The target was a sporulation protein from Bacillaceae.

Target sequence: MNQTLAYLREALANYADRHHAVAIHLYKKLRSKPYKNEEQFVRDLSQKEAAFLDRMLRQEMKYAKEEQDDVRIHHLNEIYEQLI

Starting nanobody, numbered sequentially along the chain: EVQLVESGGGLVQPGRSLTLSCAASGFTSFSYLMGWYRQAPGKQRELVAAISRLFIDYADSVKGRFTISRDNAKNSIYLQMNSLRPEDTALYYCAAYDNRLVDEYWGQGTQVTVSS

Predicted structure:
């Protein structure tokens, strides 16, 4: 799993632990195949999954910006750019 | 300079329709995610509808009544609001998200009032 997808997996695990149903599905999907990169993963999303991921990533990048965690912003944003 | 300008608000009776427009200018390439939000007095601002390349997202309270659309040639989004209810009364904002800045741009809002 590349480093960008590892950041995504960690974020998804946190949302899945809070019982967000779509996050649970995305977490399982990310682990179900050996995705090479974020482009391959995003191509495999439904509209509902993409809409959830958009909201989650915007919130997580906001948190990372508040913490000045530029590395985390970079990795999450590489996924976000595949959605838009 | 990025600017978002809303129009189309007004006072209408319940059950009537309005179309809101938002014209965007000053973007260097494109807007990644655009949408409509609303805020009634004493309430938190809430998403009404958002549109991007891969999806359209609606608040449950407006599904089936409101339709968001986008005209890329005019760099504009629209909100067709049908079957308006008094609870739709709010200040409606156009918003655009810039992921490179991790930041949002907001218009000044257009008032929609639904009253008999």
């Amino acid at each position: 799993m590349n480093q960008t997808l590892a950041y995504l997996r960690e974020a998804l695990a946190n949302y899945a632990d809070r019982h967000h149903a779509v996050a649970i599905h995305l977490y399982k999907k990310l682990r179900s195949k050996p995705y090479k990169n974020e482009e391959q993963f995003v191509r495999d999303l439904s509209q509902k999954e993409a809409a959830f991921l958009d909201r989650m990533l915007r919130q997580e990048m906001k948190y990372a910006k508040e913490e000045q965690d530029d590395v985390r912003i970079h990795h999450l944003n590489e996924i976000y750019e595949q959605l838009i | 300079e990025v600017q978002l300008v809303e129009s189309g608000g007004g006072l209408v009776q319940p059950g009537r329709s309005l179309t809101l427009s938002c014209a965007a200018s000053g973007f260097t390439s494109f807007s990644y995610l655009m949408g409509w939000y609303r805020q009634a007095p004493g309430k938190q601002r809430e998403l009404v509808a958002a549109i991007s390349r891969l999806f359209i997202d609606y608040a449950d309270s407006v599904k089936g009544r409101f339709t968001i659309s986008r005209d890329n040639a005019k760099n504009s989004i629209y909100l067709q609001m049908n079957s308006l209810r008094p609870e739709d009364t709010a200040l409606y904002y156009c918003a655009a998200y810039d992921n490179r800045l991790v930041d949002e741009y907001w218009g000044q809002g257009t008032q929609v009032t639904v009253s008999s």

All structures and outcomes were computed rather than measured, with each effect resting on a structure prediction model's score for the interface.

## Mutant 1: Y97W+N99V

Y97W+N99V altered the binder's CDR3, where Y97 lay against target R58, M61 and Y80, while N99 hydrogen-bonded to target N77 and touched Y80. The calculation strongly disfavored the mutant relative to the starting design, and no reliable pose emerged. Added bulk or lost hydrogen bonding could have been responsible.

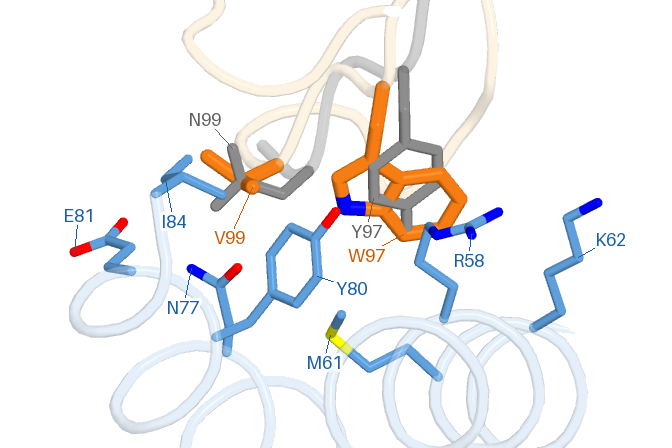
Y97W+N99V is shown with old side chains in gray, new ones in orange and target residues, including R58, M61, N77 and Y80, in blue. The close-ups each come from a single predicted structure, whose polar contacts are dashed; the description keeps to bonds found in a majority of the models.

## Mutant 2: L101P

L101P replaced a CDR3 leucine whose backbone hydrogen-bonded to target K65. By the score, it was far inferior to the start. The complex could not be modelled with confidence, perhaps because proline restricted the backbone and distorted the loop.

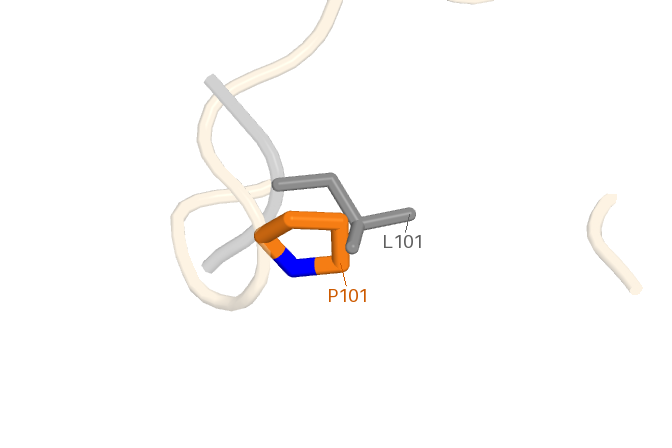
L101P is shown with no target residue near enough to be drawn.

## Mutant 3: Y32F+N99A

Y32F+N99A changed binder Y32, which rested on target I84 from CDR1, and binder N99, the partner of target N77 and Y80. The pair was heavily disfavored by the calculation, and its placement was uncertain. Loss of the asparagine amide was a plausible cause, although the missing tyrosine hydroxyl may also have mattered.

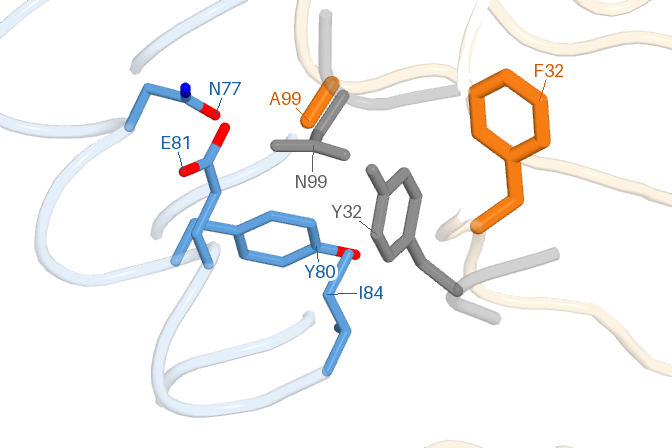
Y32F+N99A appears with target N77, Y80, E81 and I84.

## Mutant 4: Y97Q

Y97Q exchanged the CDR3 ring lying against target R58, M61 and Y80 for a flexible amide. This single change was far inferior by the score and gave no dependable pose. Glutamine probably could not supply the broad, flat surface that suits packing against arginine, methionine and tyrosine.

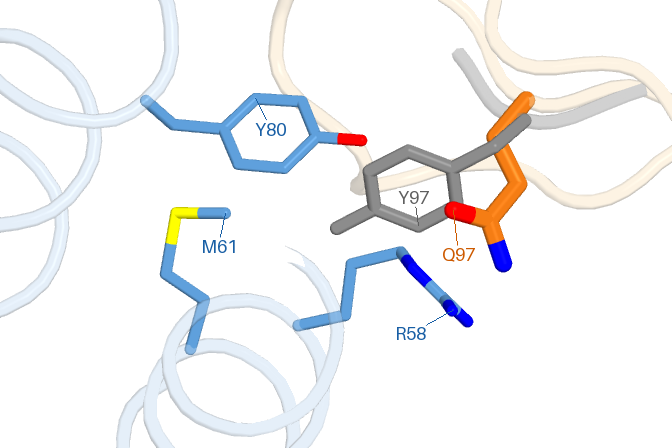
Y97Q is laid onto the starting pose beside target R58, M61 and Y80.

## Mutant 5: R53S+L54I

R53S+L54I altered CDR2, where binder R53 hydrogen-bonded to the backbone of target Q82 and I84 and leaned on I84, while binder L54 touched target L83. The calculation disfavored the mutant, leaving its contacts unresolved. Serine was probably too short to reach the target's C-terminal backbone, though the effect of isoleucine was not separated.

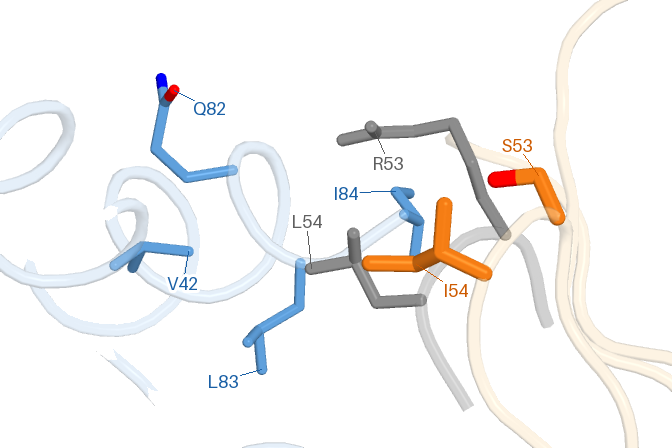
R53S+L54I is overlaid on the starting pose near target Q82, L83 and I84.

## Mutant 6: R53F

R53F placed an aromatic ring at the CDR2 position that hydrogen-bonded to target Q82 and I84. The score placed it as far inferior to the start, and no trustworthy complex was obtained. Phenylalanine has neither a charge nor a side-chain donor, which likely made it a poor partner for the target's C-terminus.

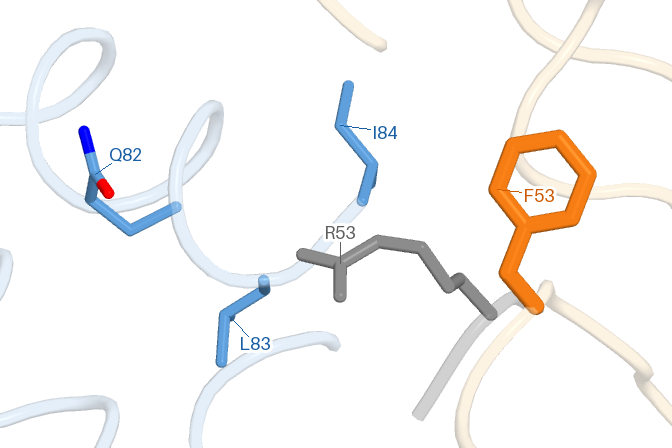
R53F is laid onto the starting pose with target Q82, L83 and I84.

## Mutant 7: Y97G+V102K

Y97G+V102K removed the CDR3 ring contacting target R58, M61 and Y80, and replaced binder V102, which touched target M61 and K65 and hydrogen-bonded to K65 through its backbone. It was strongly disfavored by the calculation. Without a reliable pose, lost packing and repulsion between the new lysine and target K65 both remained possible explanations.

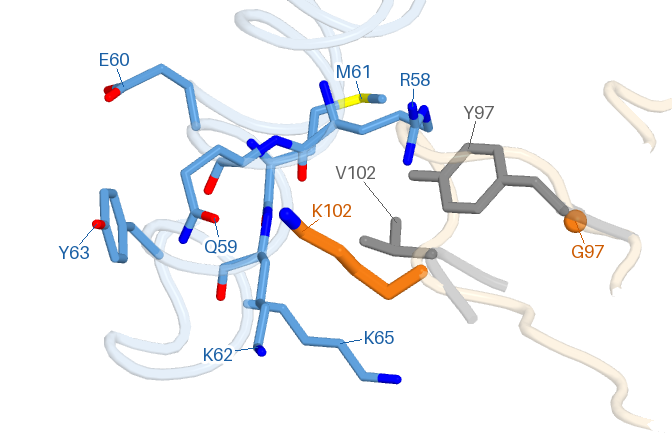
Y97G+V102K is superimposed on the starting pose near target R58, M61, K62 and K65.

## Mutant 8: S52D+L54V

S52D+L54V changed two CDR2 residues beside target L83, which S52 grazed and L54 pressed against. The mutant was far inferior by the score and could not be placed confidently. A charge beside a hydrophobic residue may have been costly, as may the shorter reach of valine.

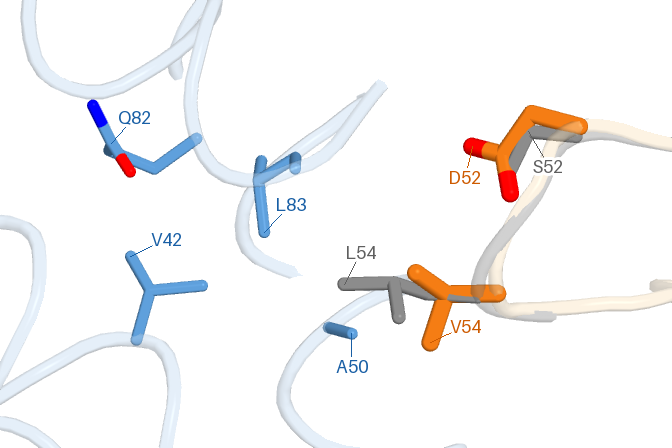
S52D+L54V is laid onto the starting pose near target V42, A50, Q82 and L83.

## Mutant 9: L33R+Y97S

L33R+Y97S replaced the CDR1 leucine resting on target R58 and the CDR3 tyrosine contacting target R58, M61 and Y80. The calculation disfavored it by a wide margin, so the start remained the running best. No pose was convincing, and a positive charge facing target R58 may have compounded the loss of the ring.

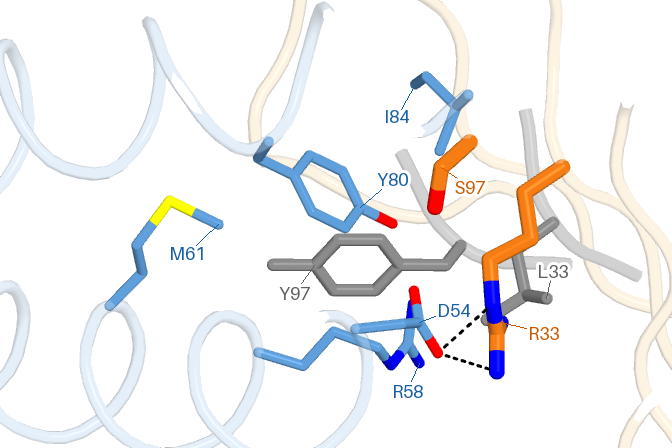
L33R+Y97S appears with target D54, R58, M61 and Y80.

## Mutant 10: F30S+L54R

F30S+L54R changed binder F30, a CDR1 residue without a consistent target contact, and binder L54, which lay against target L83. The pair was favored by the calculation and became the running best.

Binder S30 likewise made no lasting contact, whereas R54 still touched target L83, hydrogen-bonded to the backbone of target Q82 and used its own backbone to bond with target Q47. Elsewhere, binder D57 met target A51 and binder N99 gained a hydrogen bond to target E81, while binder R53 lost its bond to Q82. Arginine plausibly combined nonpolar packing with a polar tip, but a contribution from F30S could not be excluded.

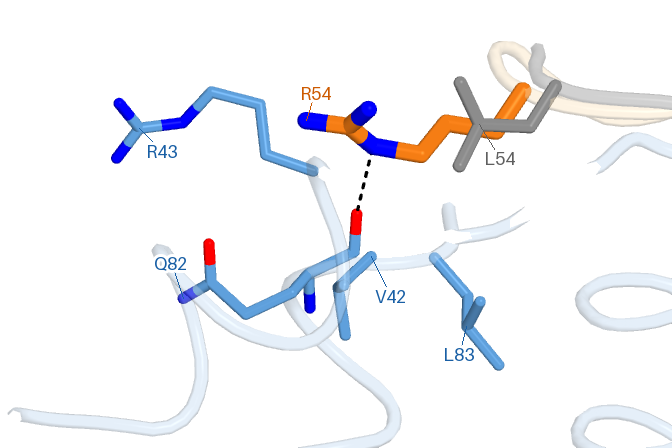
L54R is shown with target V42, R43, Q82 and L83.

## Mutant 11: F55A

F55A truncated the CDR2 ring covering target A50, A51 and D54. By the score, it was far inferior to the running best, and its binding mode was uncertain. The small target alanines probably left a flat patch of helix that needed a large side chain to cover it.

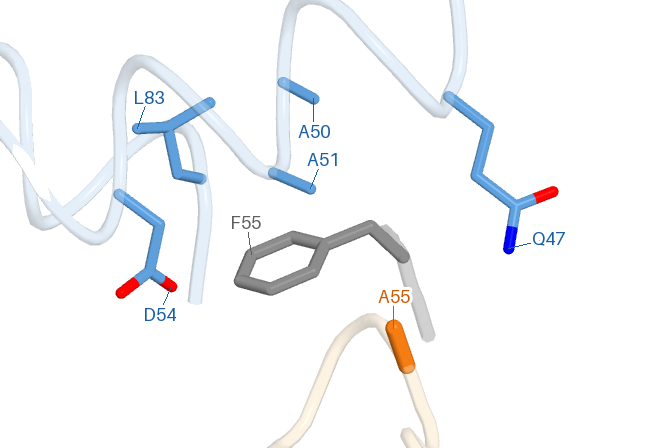
F55A appears beside target Q47, A50, A51 and D54.

## Mutant 12: I56Y+D57E

I56Y+D57E altered CDR2, where binder I56 brushed target Q47, and binder D57 touched target A51 and formed a salt bridge with R55. The calculation strongly favored this mutant, and both changes were carried forward.

Binder Y56 remained marginal to the interface, E57 kept the salt bridge, and F55 gained contact with target Q47. The longer glutamate may have let the loop settle more comfortably, but these modest differences did not explain the size of the gain, and neither change was tested alone.

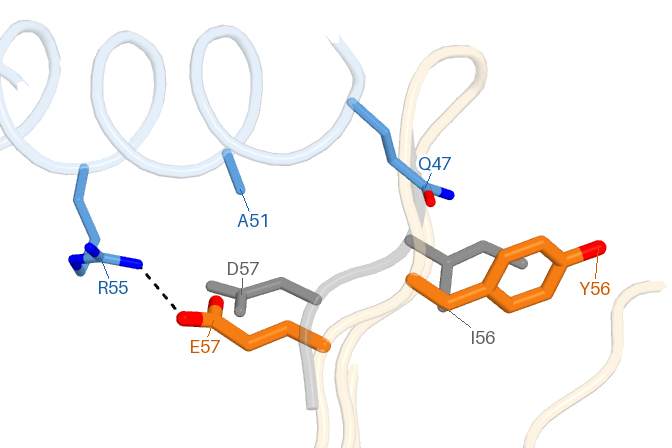
I56Y+D57E is shown with target Q47, A51 and R55.

## Mutant 13: N99T+V102K

N99T+V102K changed binder N99, then hydrogen-bonded to target N77 and E81 and touching Y80, and binder V102, which rested on target M61 and K65. The result was far inferior by the score, with no credible pose. Threonine may have failed to reproduce the amide's bonds, and lysine may have been repelled by target K65.

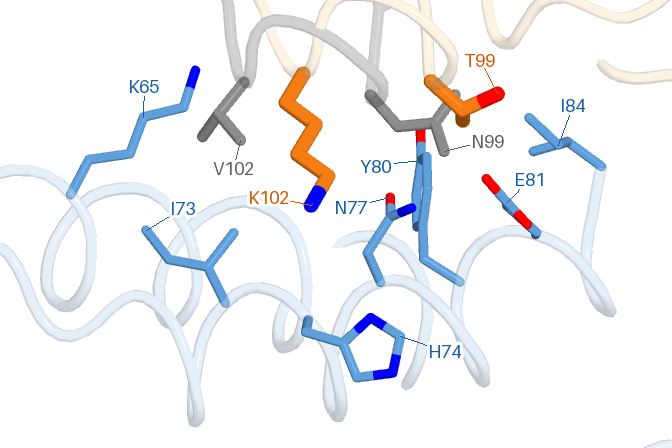
N99T+V102K appears with target K65, N77, Y80 and E81.

## Mutant 14: E104Y

E104Y replaced a CDR3 glutamate that only skimmed target R58. It was superior by the score and joined the running best. Binder Y104 hydrogen-bonded to target R58, while a bond in the preceding model between binder R54 and the backbone of target L45 disappeared. Tyrosine's longer reach apparently counted for more than a complementary charge that had scarcely engaged the arginine.

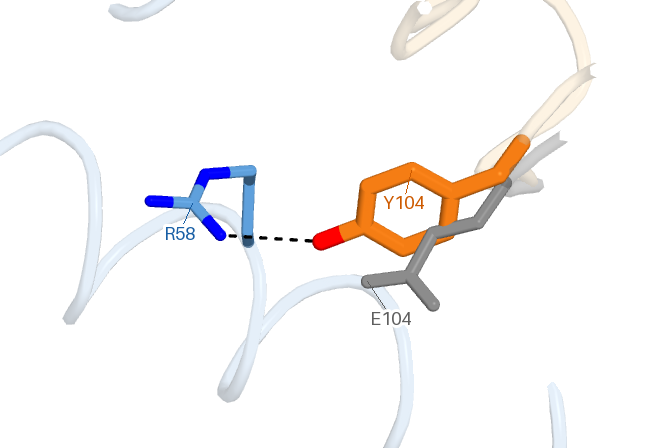
E104Y is shown beside target R58.

## Mutant 15: S52H+R100H

S52H+R100H put histidines at two lightly contacting binder positions, S52 near target D54 and L83, and R100 in CDR3 near target N77. The calculation heavily disfavored the pair and yielded no reliable complex. The earlier contacts explained little, although a ring may have been too large for the space around binder position 52.

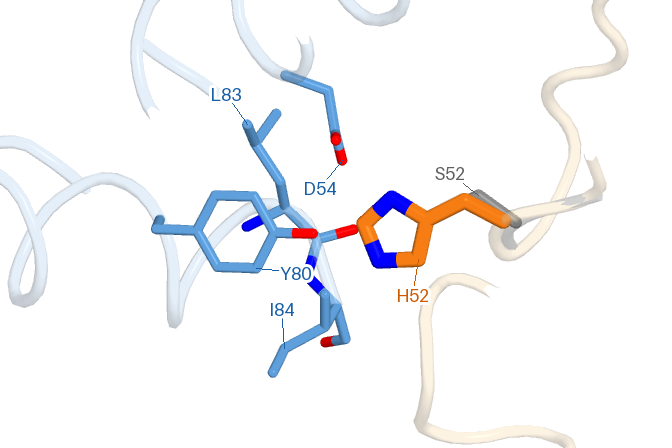
S52H is laid onto the earlier design's pose near target D54, Y80, L83 and I84.

## Mutant 16: R53K+Y97F

R53K+Y97F changed binder R53, hydrogen-bonded to the backbone of target Q82 and I84, and binder Y97, set against target R58, M61 and Y80. The mutant was about equivalent by the score and was not carried forward. Binder K53 touched target I84 and bonded to its backbone, while binder F97 kept the tyrosine's packing partners. This suggested that a positively charged donor at 53 and an aromatic ring at 97 were the useful features, with the hydroxyl dispensable.

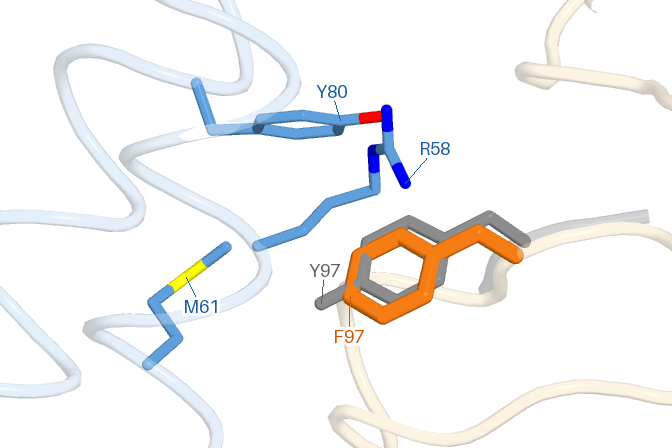
Y97F appears with target R58, M61 and Y80.

## Mutant 17: N99L

N99L substituted a similarly sized nonpolar residue for the CDR3 asparagine that hydrogen-bonded to target N77 and lay against N77 and Y80. It was strongly disfavored by the calculation, and its contacts could not be assigned. This isolated change pointed to a need for the amide, consistent with the paired mutants carrying valine, alanine or threonine there.

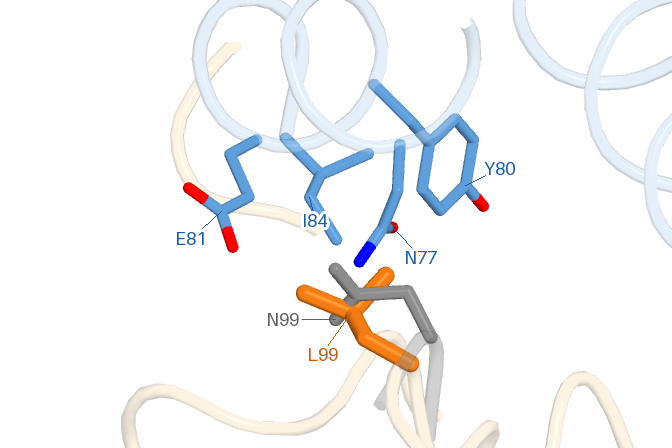
N99L is shown with target N77, Y80, E81 and I84.

## The resulting design

The overall best carried F30S+L54R+I56Y+D57E+E104Y. It was far superior to the start by the score, and its interface was predicted with confidence.

Final sequence: EVQLVESGGGLVQPGRSLTLSCAASGFTSSSYLMGWYRQAPGKQRELVAAISRRFYEYADSVKGRFTISRDNAKNSIYLQMNSLRPEDTALYYCAAYDNRLVDYYWGQGTQVTVSS

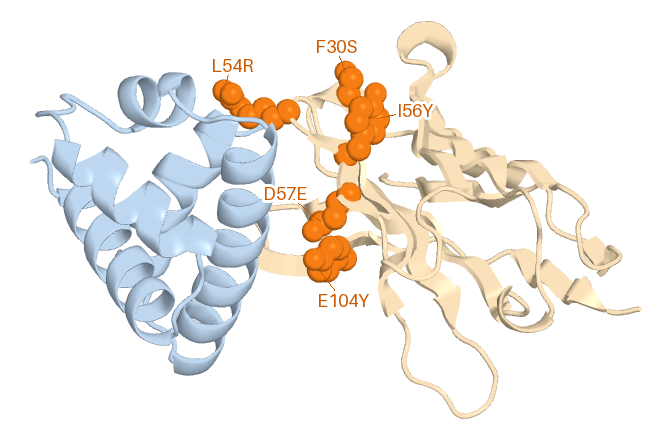
The whole final complex is shown with the target in pale blue, the binder in pale orange and side chains differing from the start as orange spheres.

The predictions favored a binder that engaged the target's helices and C-terminus mainly through CDR2 and CDR3. In CDR2, this meant arginine or lysine at 53 for the terminal backbone, a large hydrophobic ring at 55 over target A50 and A51, and an acid at 57 facing target R55. Arginine at binder position 54 was favored together with S30, and glutamate at 57 together with Y56. In CDR3, the preferred residues were tyrosine or phenylalanine at 97 against target R58, M61 and Y80, asparagine at 99 for target N77, and tyrosine at 104 for target R58.

The predictions argued most directly against removing the binder's rings at 55 or 97, and against phenylalanine at 53, leucine at 99 or proline at 101. Less certainly, because the evidence came from paired changes, they favored keeping binder position 52 small and uncharged, and keeping 33 and 102 nonpolar rather than placing positive charges opposite target R58 and K65.